The target was a coiled-coil protein from Legionella.

Target sequence: MSLNEKYSNPHMVTLDFEIEYLKKKISYCNDQIAEFTNKIIVYRRENDKIQRDFLPYYNKDKQIYHEKIQTCEEILEVNKAQIKHHEIIMNKLEQRLEELKDELNRNQHRHGER

Starting minibinder: SDLLKELIELKLTGAKFHKDYAKETGDEESKEKAKFHLKKGKERMKEASDEVKEELKEQLKEAE

Modelled complex:
Amino acid sequence: MSLNEKYSNPHMVTLDFEIEYLKKKISYCNDQIAEFTNKIIVYRRENDKIQRDFLPYYNKDKQIYHEKIQTCEEILEVNKAQIKHHEIIMNKLEQRLEELKDELNRNQHRHGER
Amino acid sequence: SDLLKELIELKLTGAKFHKDYAKETGDEESKEKAKFHLKKGKERMKEASDEVKEELKEQLKEAE
Repeated sequence: MSLNEKYSNPHMVTLDFEIEYLKKKISYCNDQIAEFTNKIIVYRRENDKIQRDFLPYYNKDKQIYHEKIQTCEEILEVNKAQIKHHEIIMNKLEQRLEELKDELNRNQHRHGER
Repeated sequence: SDLLKELIELKLTGAKFHKDYAKETGDEESKEKAKFHLKKGKERMKEASDEVKEELKEQLKEAE
């Protein structure tokens, strides 16, 4: 479909814009999931390191190391939750994208018959 | 590594993401998640150094 044909049909212009927007949102979700996954790897290693460094000093500096371990565990849980939330939203966006692609295909068929 | 900064940044980024999604879709669950993450991010921001507060100032503005 040429650019001029798209702009002569306002519904087709809206569908095309929304489809491209959804594709960008889905790509963003995938990039974020990859980043959160990498952060889980990094902070699991950090958590292990803190625990190993802490063990010899347990009785004297317990509170400081406990707070660091707890904060690191919160980081892990937030990253895991963010992956789950982005996956849920991405699935909704993918479902909506397929609906709009199907609507676009139907309208192109009807438009061509006019 | 600055664990507190990382935690605050994650909460603010989460708040912005859910806020933007709720604004675009009207999803009430995402609206409440955005408010929750922002509240928790602000609470932890109070514990942060002035340097960390300055580094995250723009992200806080974006999440609000």

All structures and binding effects described here were predicted by a model, and none was measured in an experiment.

The first candidate changed L to W at position 10, in the binder's first helix, and predicted affinity stayed about the same. The leucine had rested against the target's F36, V78 and N79. With tryptophan, the binder adopted a different pose, and the large ring met target residues Y43, E46, I50, K68, T71, C72 and I75. The new arrangement brought no advantage, so the starting design remained the current lead.

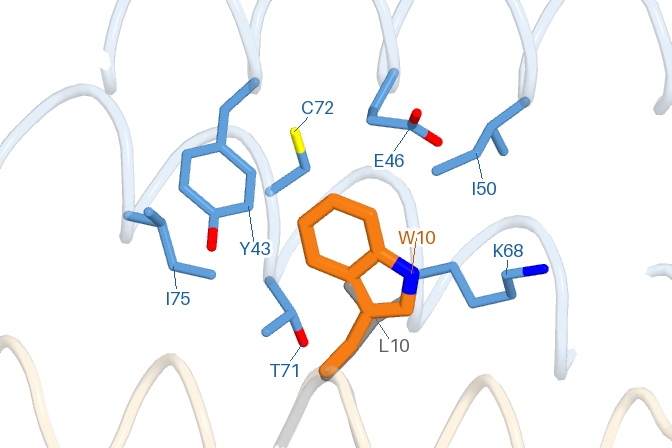
L to W at position 10 near target Y43, I50 and I75, with the old binder laid onto the new pose (old side chain gray, new one orange, target residues blue). Dashes in these pictures mark polar contacts in a single prediction; the text follows the consensus of the predictions, so the two can differ.

Changing L to S at position 10 also left computed binding essentially level. The small serine only grazed the target's K39, V78, N79 and Q82. Elsewhere, binder K11 settled against target V78 and binder H37 formed a hydrogen bond to target Q82, which may have made up for the missing leucine.

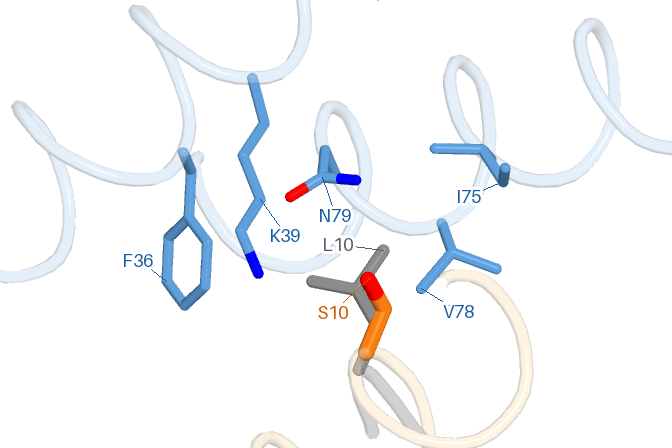
L to S at position 10, with target F36, K39, V78 and N79.

Farther along the same helix, H to F at position 18 was neither favored nor disfavored by the calculation. Phenylalanine gave up histidine's hydrogen bond to target H85, but still lay against that residue and also reached I89. Binder K11 picked up target V78, while binder L3 and L10 lost touch with target K68 and F36, respectively. These effects seemed to cancel, and the change was not kept.

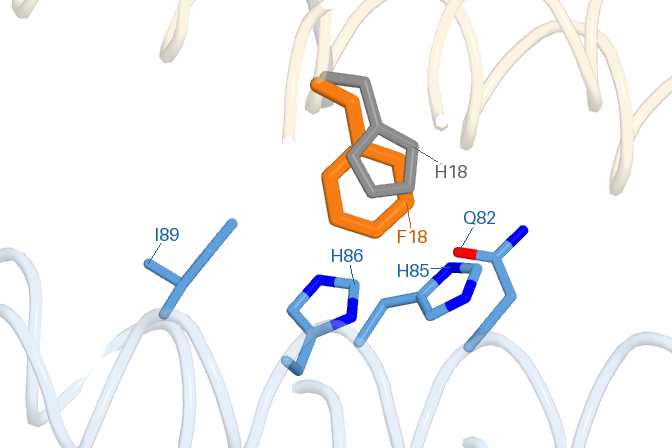
H to F at position 18, with target Q82, H85 and I89.

With F to N at position 17, predicted affinity fell. The phenylalanine had nestled against the target's Y28, H86 and I89, whereas the asparagine variant could not be placed reliably on the target. A short polar amide was probably a poor substitute for a broad nonpolar ring.

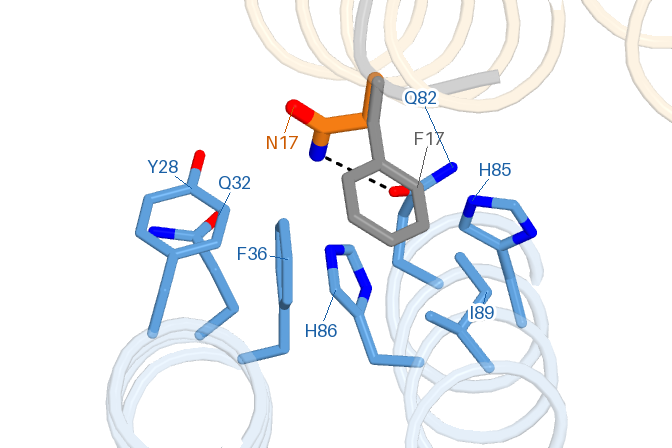
F to N at position 17, with target Y28, H86 and I89.

The next candidate, Y to K at position 21 of the binder, produced a large predicted loss. The tyrosine had leaned on target I89, and with lysine there was no dependable binding pose. A flexible, charged side chain likely could not cover the hydrophobic isoleucine as a flat ring did.

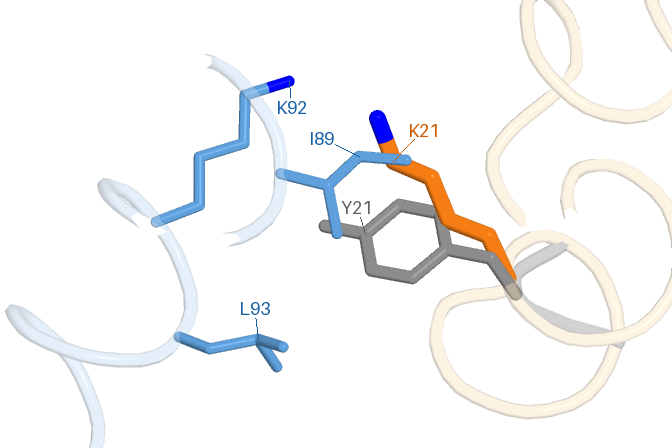
Y to K at position 21, laid onto the earlier design's pose, with target I89, K92 and L93.

Computed binding also went down for Y to I at position 21. The ring's contact with target I89 gave way to an uncertain placement of the binder. Because isoleucine is nonpolar, this suggested that hydrophobicity alone was insufficient and that tyrosine's shape or reach mattered.

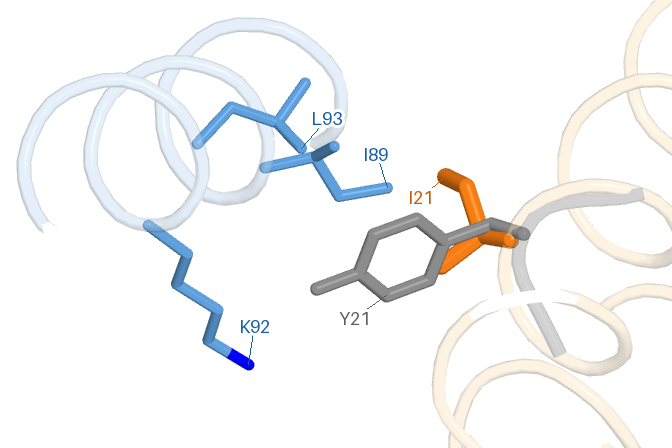
Y to I at position 21, overlaid on the earlier design's pose, with target I89, K92 and L93.

Y to Q at position 21 was disfavored as well, and again no trustworthy pose emerged. Glutamine can form hydrogen bonds, as tyrosine can, but has no aromatic face to offer target I89. The starting design was still the current lead.

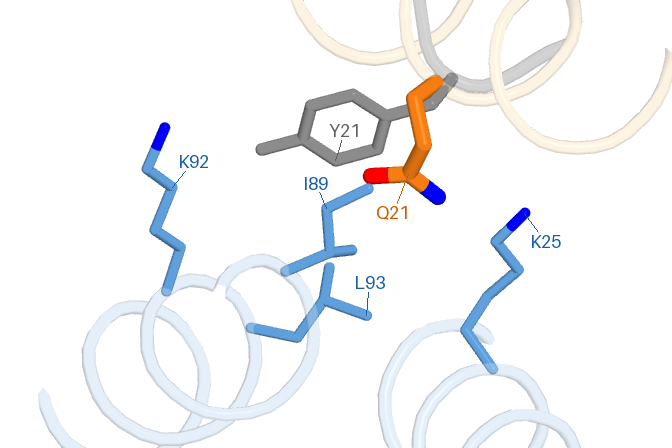
Y to Q at position 21, placed in the earlier design's pose, with target K25, I89 and K92.

When E was changed to V at position 24, predicted affinity fell steeply. Near the end of the binder's first helix, the glutamate had made a hydrogen bond to the target's own Y21 and a salt bridge with its K25. Valine can make neither, which may explain why the model found no convincing pose.

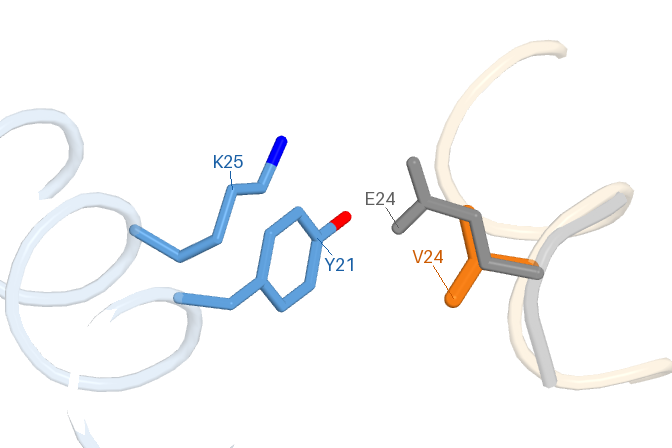
E to V at position 24, with target Y21 and K25.

E to I at position 24 was likewise expected to reduce affinity greatly, and it left the binder's placement unresolved. A somewhat larger hydrophobic group apparently could not replace the carboxylate's polar links to target Y21 and K25.

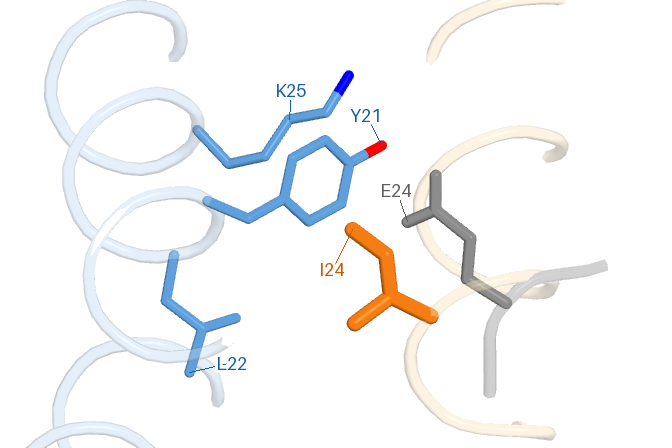
E to I at position 24, with target Y21, L22 and K25.

In the middle of the first helix came G to T at position 14, and predicted affinity rose. Glycine, with no side chain, had only brushed target Q82, while threonine sat against both V78 and Q82. Filling that space seemed to outweigh the contacts lost elsewhere, those of binder L3, L10 and F17 with target I75, F36 and Y28, respectively. This candidate became the current lead.

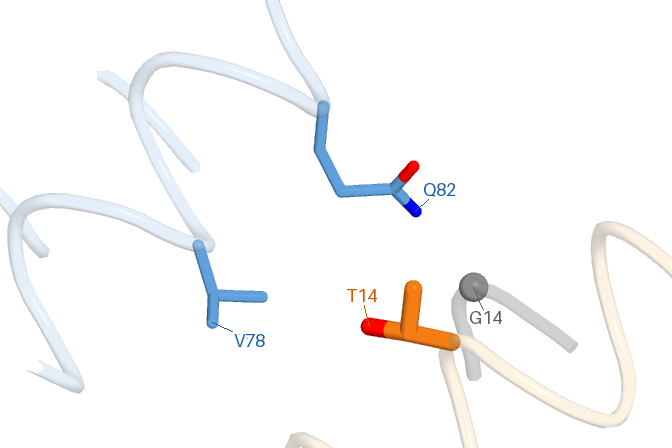
G to T at position 14, with target V78 and Q82.

Y to I at position 21 was then tried with T14 in place, and computed binding went down sharply. In the current lead, binder Y21 still rested on target I89, and the isoleucine variant once more lacked a reliable pose. The threonine had apparently not made the ring dispensable.

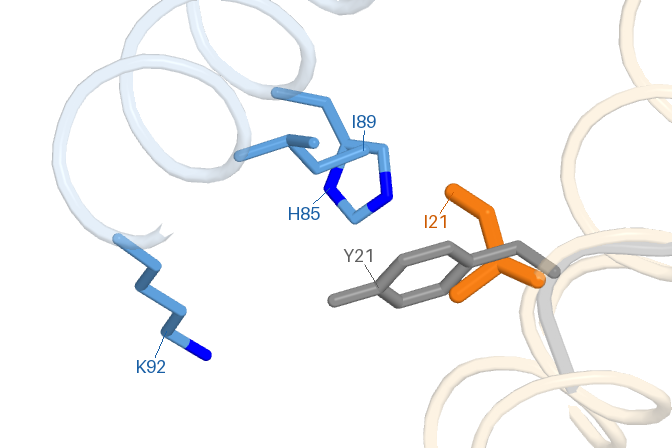
Y to I at position 21, laid onto the earlier design's pose, with target H85, I89 and K92.

Near the binder's N terminus, L to F at position 3 gave a predicted loss. Leucine had touched the target's Y43, K68 and T71, and phenylalanine kept all of these while adding E46, I50 and C72. The contacts did not explain the result, a reminder that touching more of the target need not improve a design.

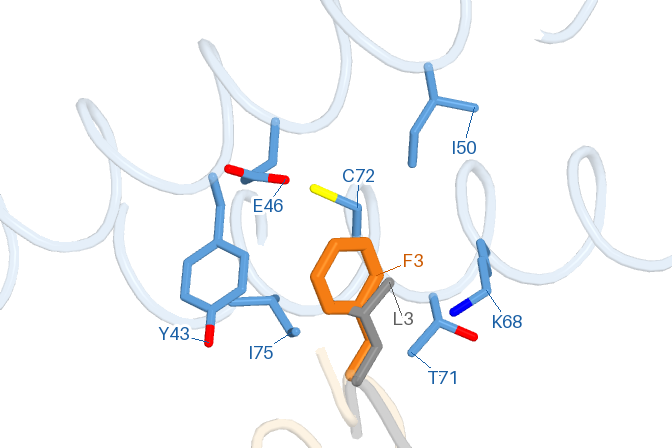
L to F at position 3, with target Y43, I50, K68 and T71.

H to G at position 18 brought a large predicted gain. In the current lead, the histidine lay against target H85 without the hydrogen bond it had made in the starting design. Glycine hardly reached H85, but new polar contacts appeared elsewhere. Binder T14 hydrogen-bonded to target Q82, D27 in the binder's loop formed a salt bridge with target K92, and S30 in the binder's second helix hydrogen-bonded to target H85.

Removing the side chain may have let the binder seat itself better, which would also fit the neutral result when bulky phenylalanine replaced the histidine. This candidate, carrying both T14 and G18, became the current lead.

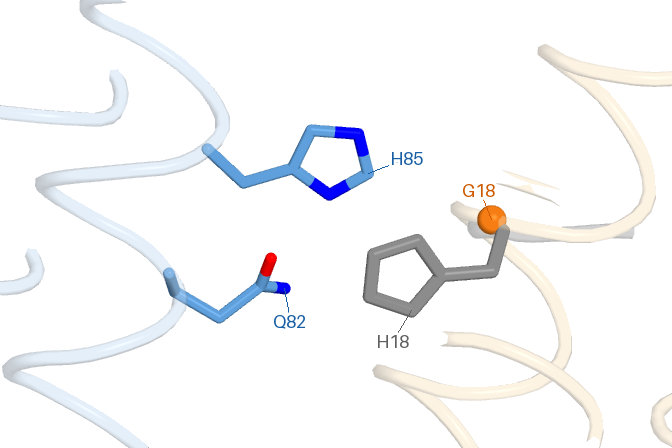
H to G at position 18, with target Q82 and H85.

The calculation strongly disfavored E to M at position 6. In the current lead, this first-helix glutamate formed a hydrogen bond to target Y43, and with methionine the binder had no well-defined pose. Methionine's sulfur is a weak hydrogen bond acceptor, so losing that link was a plausible cause.

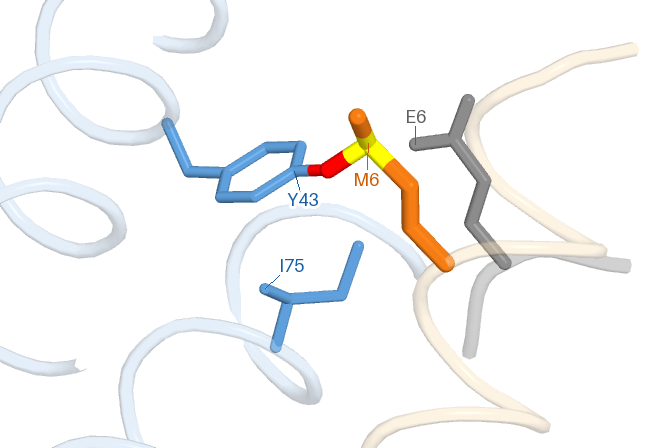
E to M at position 6, with target Y43 and I75.

For E to S at position 6, predicted affinity fell, though less than with methionine. Serine only skimmed the target's Y43 and I75, and the distant salt bridge between binder D27 and target K92 disappeared. Although polar, serine was probably too short to take over glutamate's hydrogen bond.

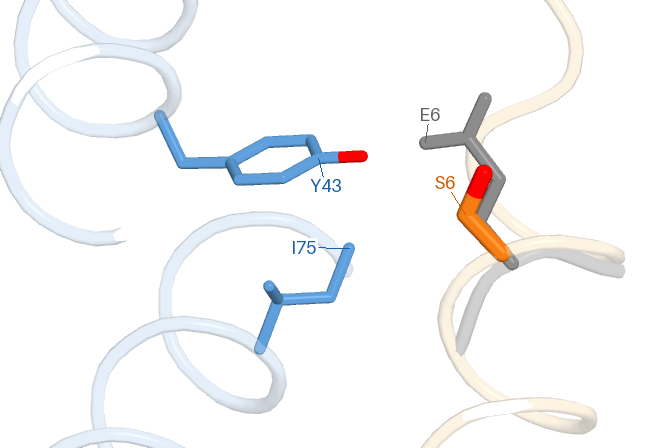
E to S at position 6, with target Y43 and I75.

Computed binding went far down with F to I at position 17. The current lead's phenylalanine fitted against target H85, H86 and I89. The variant took up a different pose, with isoleucine against target F36, I75 and V78 and a backbone hydrogen bond to Q82. Together with the asparagine result, this suggested that the ring helped hold the binder in register along the target.

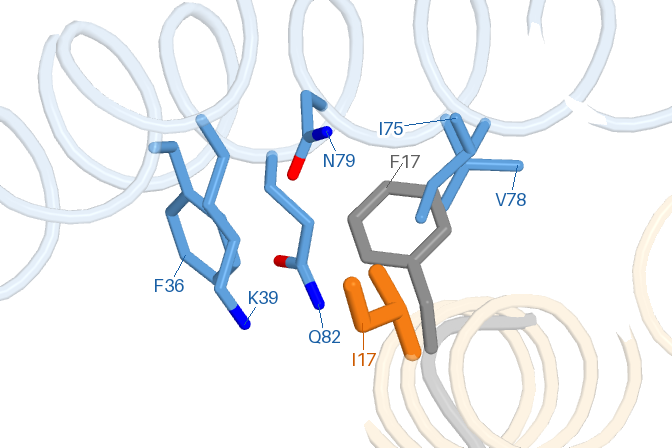
F to I at position 17 near target F36, I75, V78 and Q82, with the old binder laid onto the new pose.

L to Y at position 3 was expected to reduce affinity by a wide margin. Leucine had sat against target Y43 and T71, but the pose shifted and tyrosine met target Y57 and K60 instead. Binder K11 also lost its salt bridge with target E74. Since phenylalanine had fared poorly too, an aromatic ring may be the wrong shape for this spot.

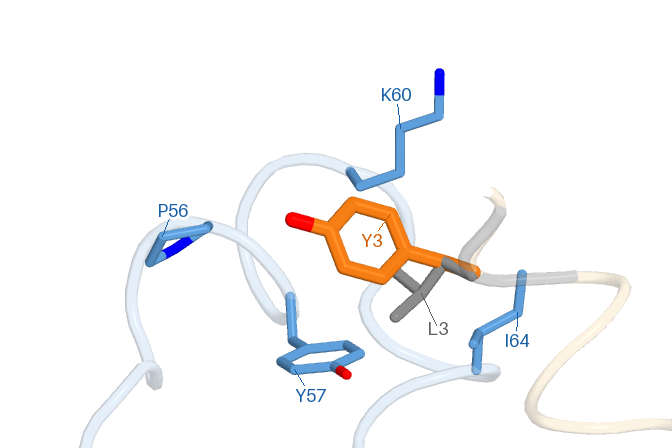
L to Y at position 3 near target Y57 and K60, with the old binder laid onto the new pose.

The best design overall combined G to T at position 14 with H to G at position 18. Its predicted affinity was far above that of the start, and its interface was modelled with confidence.

Final sequence: SDLLKELIELKLTTAKFGKDYAKETGDEESKEKAKFHLKKGKERMKEASDEVKEELKEQLKEAE

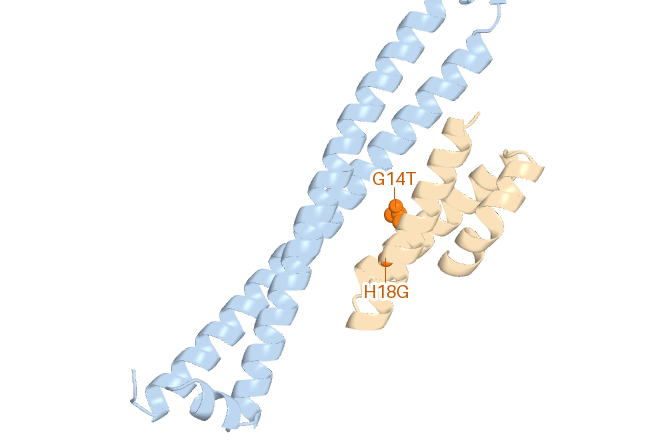
The whole final complex, with the target pale blue, the binder pale orange and the side chains that differ from the start shown as orange spheres.

Against this target, the predictions favored a binder whose first helix carried most of the interface. At one end, binder L3, L7 and L10 covered the target's Y43, T71, E74, I75 and V78, flanked by a hydrogen bond from binder E6 to target Y43 and a salt bridge from binder K11 to target E74. Leucine was preferred to aromatic rings at position 3, while position 10 tolerated both serine and tryptophan in the starting design. Toward the other end, the calculation favored aromatic side chains at binder positions 17 and 21, around target H85, H86 and I89, and a glutamate at position 24 to engage target Y21 and K25.

In the middle, size appeared to matter most. Threonine at binder position 14 reached target V78 and Q82, and glycine at position 18 left room beside target H85. The rest of the binder added support, with D27 meeting target K92, S30 and K33 meeting target H85, and R44 meeting target T71 and E74, although these positions were never varied. The predictions argued against enlarging binder L3 to a ring, giving up the carboxylate at position 6 or 24, removing the ring at position 17 or 21, and leaving a bulky side chain at position 18.